# Designing a nanobody against a cold-shock protein

The target is a cold-shock protein from Alphaproteobacteria, a member of a family of small nucleic-acid-binding proteins. The site spans a face of its β-strands and the neighbouring loops.

Target sequence: MQKGNVAWFSAGKGFGFITPEGSSEDIYINIKIVRDAGFEALESGQAVGYETGEGQDGRPSVVKLTLL

Starting nanobody: QVQLQESGGGTVQPGGSLKLSCSAAPEAAKRLGTMGWFRQAPGQEREFVAGILLIVGDAYYADSVKGRFTISRDNAMNAVYLQMNSVKAEDTAVYYCAASRRAYYSDSEEDYDYWGQGTQVTVSS

Computed backbone of the complex, before any changes:
Amino acid sequence: MQKGNVAWFSAGKGFGFITPEGSSEDIYINIKIVRDAGFEALESGQAVGYETGEGQDGRPSVVKLTLL
Amino acid sequence: QVQLQESGGGTVQPGGSLKLSCSAAPEAAKRLGTMGWFRQAPGQEREFVAGILLIVGDAYYADSVKGRFTISRDNAMNAVYLQMNSVKAEDTAVYYCAASRRAYYSDSEEDYDYWGQGTQVTVSS
């Protein structure tokens, strides 16, 4: 499980990004992943755990979200 | 360290069009969340022009260029383009490509970590 903080999230846009602990390389998260974890949205700064999978062109994407 | 390579600058008549390009090496580009363009006219501060969130392709613009300029990305997300249409004398400037590892909608130059050397665009009759 990787740890990070929500950089920002928009339910209206249907996505957001997580800033990994110890890195400034933000990771994409789709609202589907947030809903699969039982939530409608995330708040900026919120501490989360997550797992990544392969996204577009080898960039990581969040595939599982866990609130800390 | 990410190196950004701009191209496409030159001289264009008022009302004309020009397309700027900016690229990064593929491995470096994978670490970027946002790319964009700033510009600086002589004697003025550098100002935001346009930005794009690379992964999602969402573009955002300074008010002064909305409807005239379009930022886009290539499919591999290693490059961005600035299509400049209906150019005005006020668009004359050095155009800088900029990038951030963060993925957020920012028009502030301090939020961008990497900068190109700039490419001159001159709008003249």

On the target, Trp8, Phe15, Phe17 and Tyr28 form an aromatic patch, flanked by Lys13, the acidic Ser24–Asp26 loop and the Gly55–Ser61 stretch. Numbering runs sequentially along each chain, without an antibody scheme. Every structure and effect described here is computed, and none is measured. Each round edits the working design, the best nanobody so far.

## Around the target's aromatic patch

Round 1 pairs Leu53→Met in CDR2 with Tyr104→Glu in CDR3, and predicted affinity falls sharply. Leu53 rests on the target's Trp8, which Tyr104 only grazes. The variant cannot be placed reliably, so either the more flexible methionine or the new negative charge could be responsible.

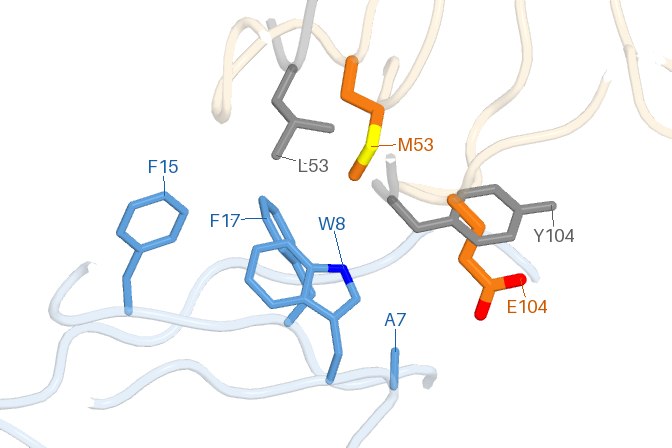
Leu53→Met and Tyr104→Glu near target Trp8, Phe15 and Phe17, with old side chains gray, new ones orange and target residues blue. In every panel, a dashed line is a polar contact in that particular model; only those that persist from model to model count as bonds in the text.

Round 2 tries Val56→Thr and Arg102→Tyr, which together are predicted to diminish binding greatly. Val56 sits against target Phe15 and Tyr28, while Arg102 forms a salt bridge with target Asp26. One edit puts a hydroxyl into a greasy contact and the other removes a complementary charge. No dependable pose remains to tell their effects apart.

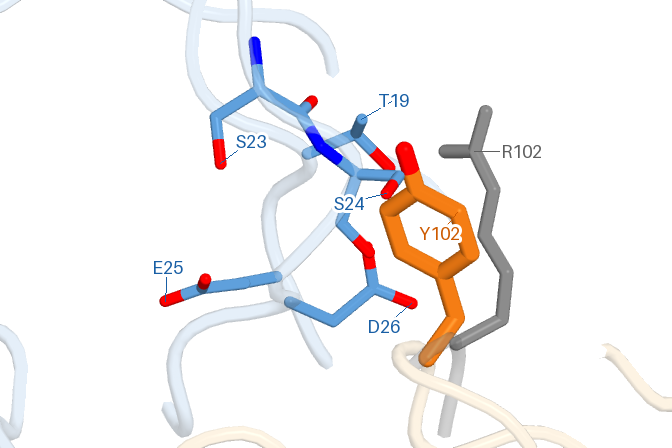
Arg102→Tyr beside target Thr19, Ser24 and Asp26, with the variant overlaid on the earlier pose.

With Ala103→Lys in round 3, the modelled interface deteriorates badly. Ala103 touches target Phe17, and its backbone hydrogen-bonds to target Trp8 and Asp26. The variant's placement is uncertain, but such a close fit probably leaves no room for a long, charged side chain.

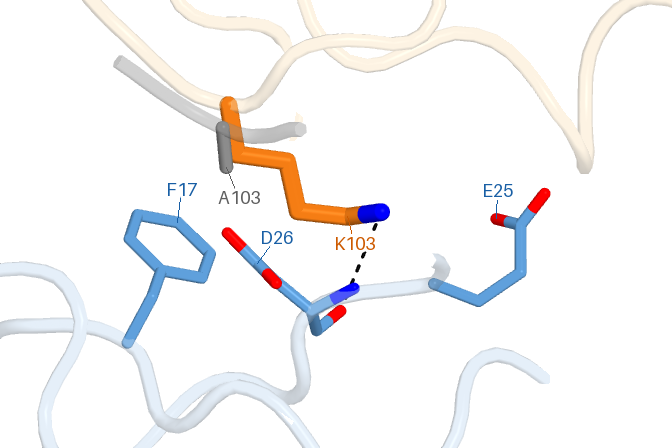
Ala103→Lys near target Phe17, Glu25 and Asp26.

Round 4 makes Tyr105→Arg, and predicted binding is reduced. The tyrosine lies against target Trp8 and Lys13 and hydrogen-bonds to the lysine. Arginine gives this up and brings a positive charge close to Lys13, a likely repulsion, although the binder's Lys30 gains a contact with target Arg59.

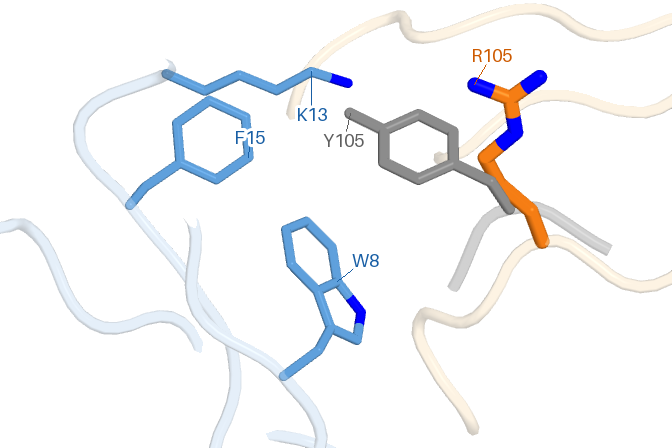
Tyr105→Arg with target Trp8, Lys13 and Phe15.

## The target loops on either side

In round 5, Arg101→Ser is predicted to boost binding. The arginine leans on target Ser24 and Glu25 without forming a salt bridge. Serine keeps the Glu25 contact and the main-chain hydrogen bond to target Asp26, and adds hydrogen bonds to Ser24's side chain and backbone. A short hydroxyl seems well matched to this loop, and Ser101 joins the working design.

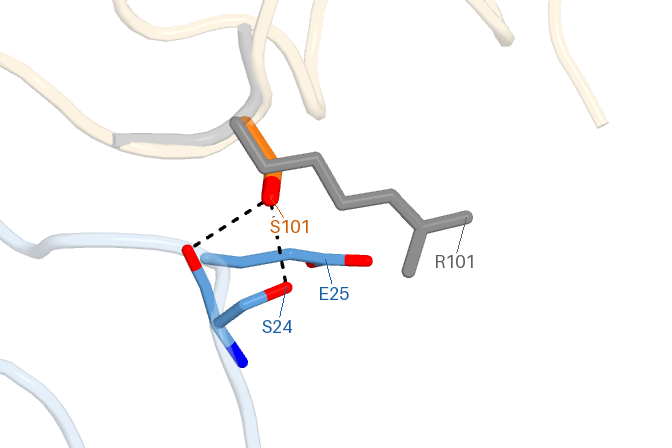
Arg101→Ser beside target Ser24 and Glu25.

Round 6 combines Arg31→His in CDR1 with Ile55→Tyr in CDR2, and predicted affinity increases. His31 trades a salt bridge with target Glu25 for a hydrogen bond. Where isoleucine touches target Tyr28 and Arg59, tyrosine also reaches Phe17 and Gln56, hydrogen-bonding to the latter. That broader footprint is a plausible cause, though neither edit is tested alone. Both are carried forward.

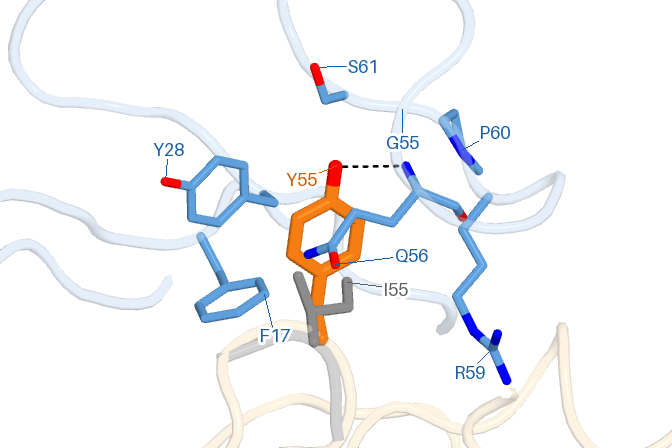
Ile55→Tyr among target Phe17, Tyr28, Gln56 and Arg59.

Lys30→Leu, in round 7, leaves predicted binding essentially unchanged. Lysine lies along target Arg59, whereas leucine only brushes Asp57–Arg59. The binder's Leu32 and Leu54 pick up contacts with Arg59, while its Tyr55 and framework Met77 each lose a backbone hydrogen bond. These shifts may cancel out, and Lys30 stays.

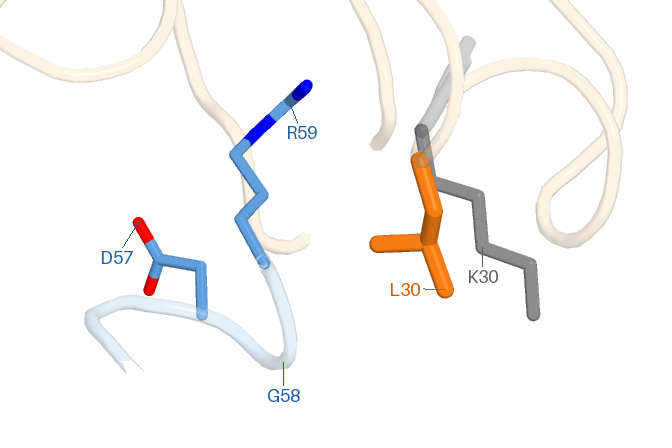
Lys30→Leu next to target Asp57, Gly58 and Arg59.

## CDR3 and CDR2 across the strands

Round 8 introduces Ala103→Asn and Tyr105→Lys, and predicted affinity drops steeply. No trustworthy complex emerges. Asparagine may crowd the alanine's spot on target Phe17, while lysine replaces the ring on target Trp8 with a charge that could repel target Lys13.

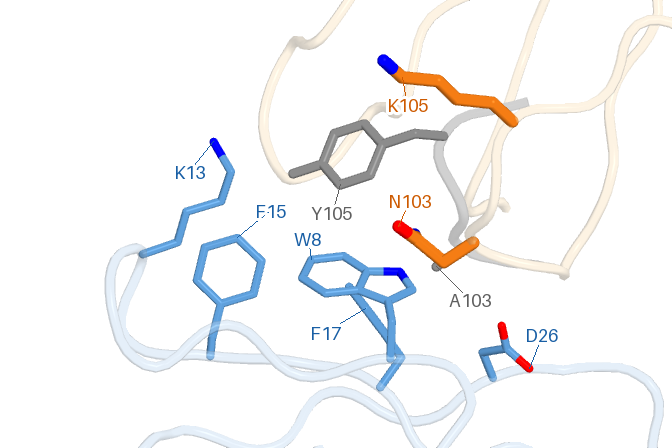
Ala103→Asn and Tyr105→Lys with target Trp8, Lys13, Phe17 and Asp26.

In round 9, with Tyr55→Phe and Tyr105→Phe, the modelled interface deteriorates. Phe55 keeps the tyrosine's packing but loses the hydrogen bonds to target Gln56. Phe105 no longer settles against target Trp8 and Lys13. At least one of the two hydroxyls appears to matter.

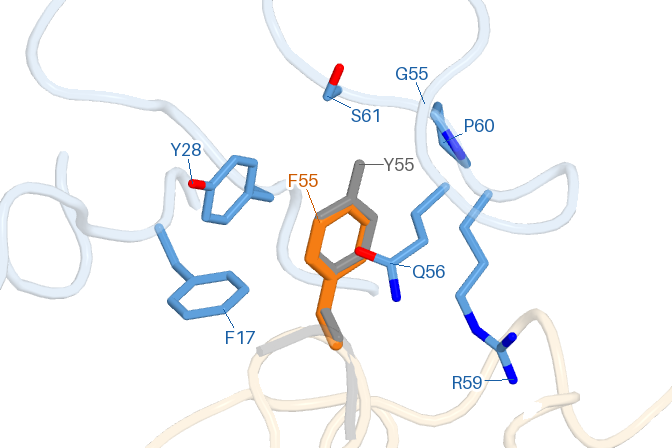
Tyr55→Phe among target Phe17, Tyr28, Gln56 and Arg59.

Round 10 tests Ser101→Asn, and predicted affinity hardly moves. Asparagine swaps the hydrogen bonds to target Ser24 for simple packing and preserves the main-chain link to target Asp26. Those Ser24 bonds therefore look dispensable, and being compact and polar may count for more. Ser101 is retained.

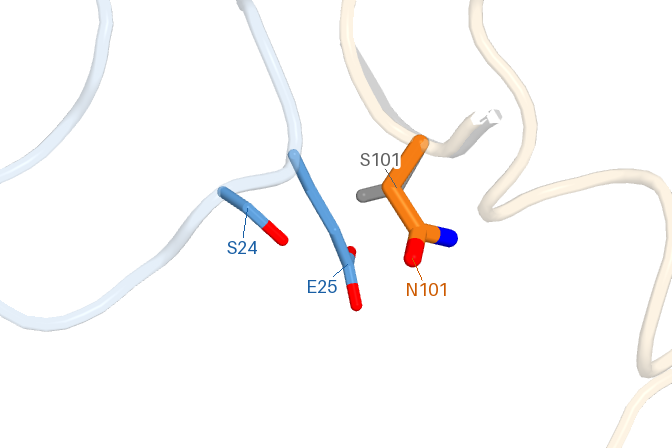
Ser101→Asn beside target Ser24 and Glu25.

Round 11 brings Ser100→Met and Tyr104→Leu, and predicted binding is improved. Position 100 has no consistent target contact before or after. Leu104 skims target Trp8, as the tyrosine does, and now Asp26 too. The contacts do not explain the gain, which might come from the shape of CDR3 itself. Both edits enter the working design.

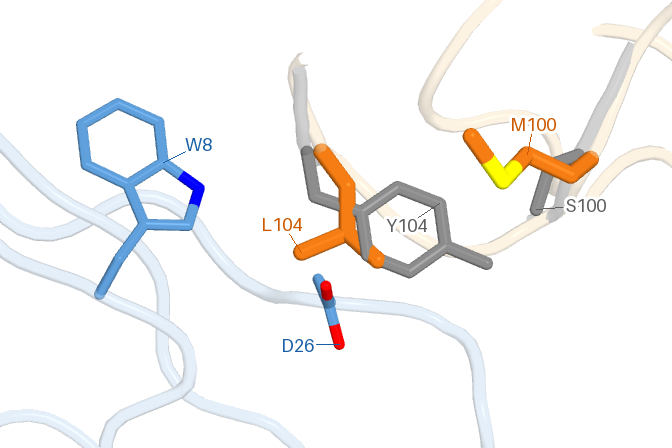
Tyr104→Leu and Ser100→Met, shown with target Trp8 and Asp26.

## The target's Asp26 and its neighbours

For round 12 the edits are Leu32→Tyr and Arg102→Asn, and predicted affinity decreases markedly. Leu32 has only a glancing contact with target Arg59. Arg102 by now hydrogen-bonds to target Thr19 and the Ser24 backbone, besides pairing with Asp26. The variant has no convincing pose. Losing the arginine's charge and reach is a likely reason, though added bulk at 32 could contribute.

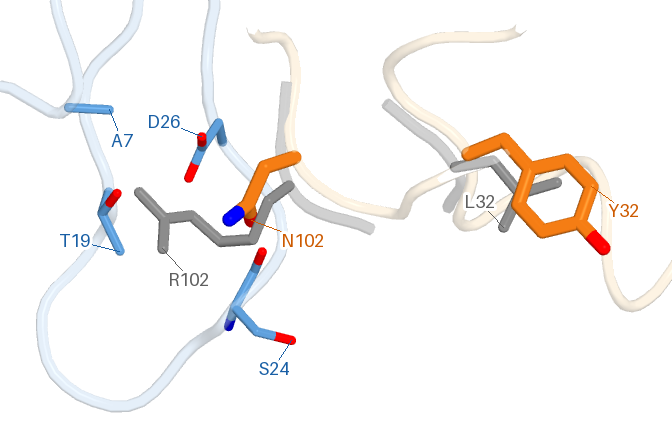
Arg102→Asn and Leu32→Tyr with target Thr19, Ser24 and Asp26.

Round 13 joins Arg102→Tyr to Ala103→Ile, and the modelled interface deteriorates severely. Again the nanobody cannot be positioned with confidence. Tyrosine cannot form the salt bridge to target Asp26, and branched isoleucine may be too large beside target Phe17, even though it is hydrophobic.

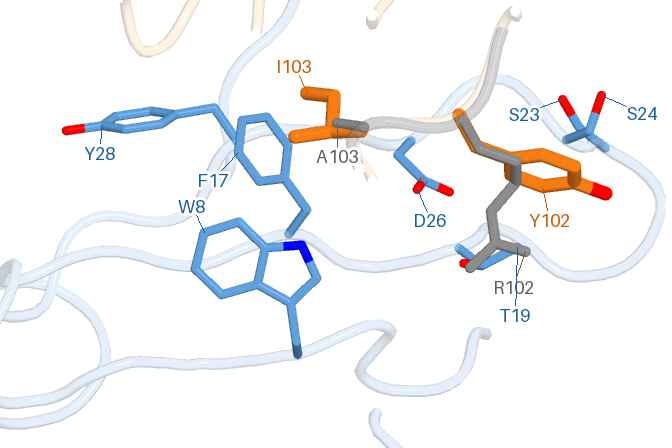
Arg102→Tyr and Ala103→Ile near target Trp8, Phe17 and Asp26, superimposed on the earlier pose.

Round 14 applies Tyr55→Ile and Ser101→Arg, both starting residues, and predicted binding is greatly reduced. Ile55 loses all contact with target Gln56. Arg101 gains a salt bridge to target Glu25 but gives up the hydrogen bonds to Ser24 and the main-chain bond to Asp26. A new charge pair apparently cannot offset the combined losses.

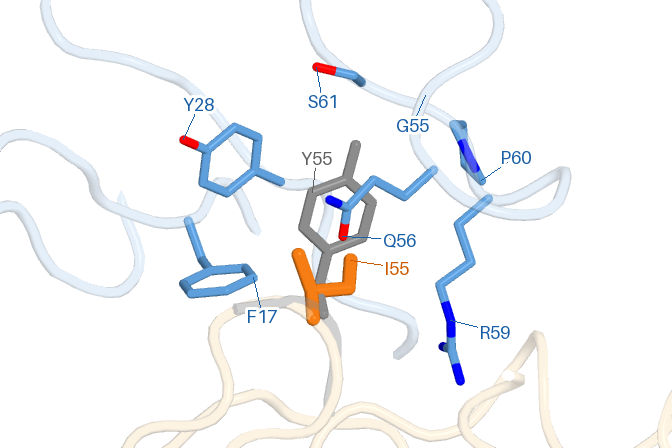
Tyr55→Ile with target Phe17, Tyr28, Gln56 and Arg59.

With Arg102→Lys and Tyr105→His in round 15, predicted affinity falls. Lys102 keeps only the main-chain bond to target Ser24, losing both Thr19 and Asp26, which suggests that positive charge alone cannot replace arginine's forked guanidinium group. His105 also leaves target Trp8 and scarcely meets Lys13, so either edit may be responsible.

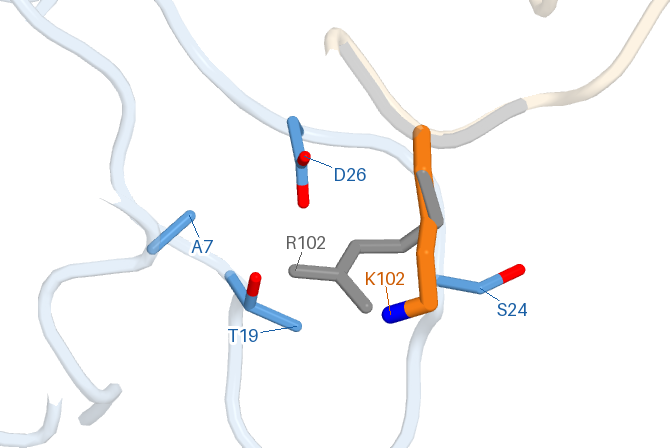
Arg102→Lys near target Thr19, Ser24 and Asp26.

## CDR2 between the target's Trp8 and Arg59

Round 16 makes Leu53→Ile, with no appreciable change in predicted binding. The side chain shifts from target Trp8 to Phe17, apparently exchanging one hydrophobic contact for a comparable one. The working design keeps Leu53.

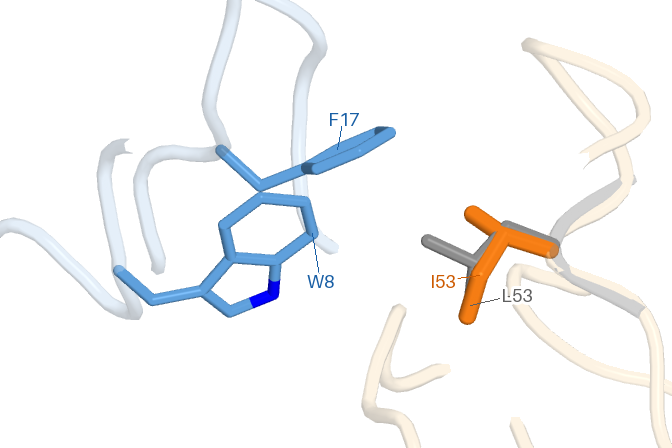
Leu53→Ile beside target Trp8 and Phe17.

In round 17, Lys30→His and Tyr55→Pro are predicted to diminish binding. His30 replaces packing on target Arg59 with hydrogen bonds to Arg59 and the Asp57 backbone. Pro55 still touches target Phe17 and Arg59 but loses Tyr28 and Gln56, and the binder's Met77 drops its hydrogen bond to Arg59. The smaller footprint at 55 probably outweighs the new bonds.

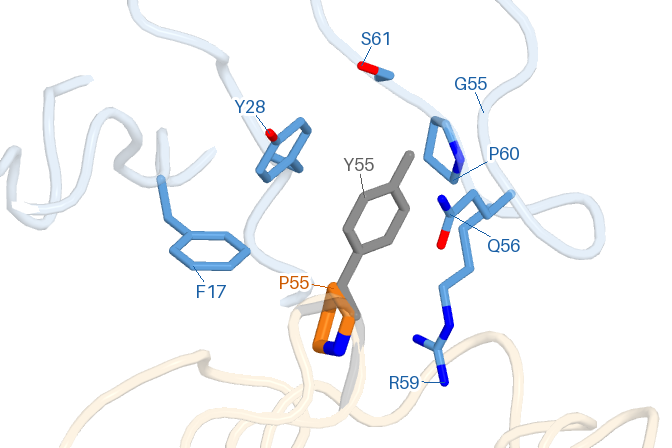
Tyr55→Pro among target Phe17, Tyr28, Gln56 and Arg59.

## The interface as a whole

The best design is the one from round 11, carrying Arg31→His, Ile55→Tyr, Ser100→Met, Arg101→Ser and Tyr104→Leu. Its interface is modelled with confidence, and its predicted binding is far better than the starting nanobody's.

Final sequence: QVQLQESGGGTVQPGGSLKLSCSAAPEAAKHLGTMGWFRQAPGQEREFVAGILLYVGDAYYADSVKGRFTISRDNAMNAVYLQMNSVKAEDTAVYYCAAMSRALYSDSEEDYDYWGQGTQVTVSS

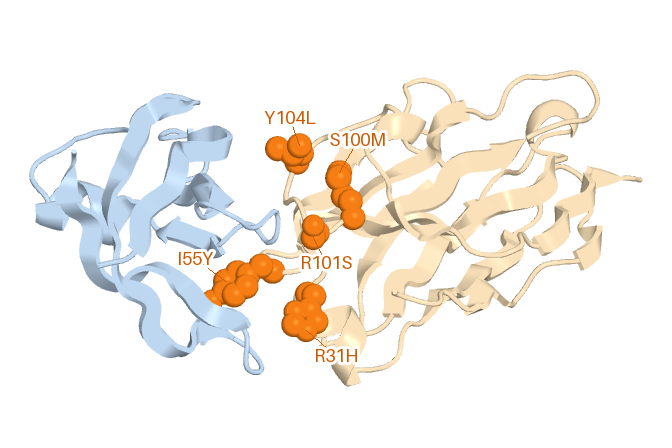
The final complex, with the target pale blue, the binder pale orange and side chains that differ from the start as orange spheres.

The predictions favor a binder whose CDR3 follows the target's Ser24–Asp26 loop, with compact, polar Ser or Asn at 101, Arg at 102 to reach Thr19 and Asp26, and a small Ala at 103 against Phe17. They favor covering the target's aromatic patch with Leu or Ile at 53, Val at 56 and Tyr at 105, with another Tyr at 55 extending to Gln56. The binder's His31 and Asp58 supply polar partners for target Glu25 and Lys13. Position 30 accepts Lys or Leu, and Met100 with Leu104 is preferred for unclear reasons.

The clearest things to avoid, by these predictions, are a long charged side chain at 103 and a positive charge at 105 beside target Lys13. Other enlargements at 103, and replacing Arg102 or Tyr55, also look unfavorable, though that evidence comes entirely from paired edits.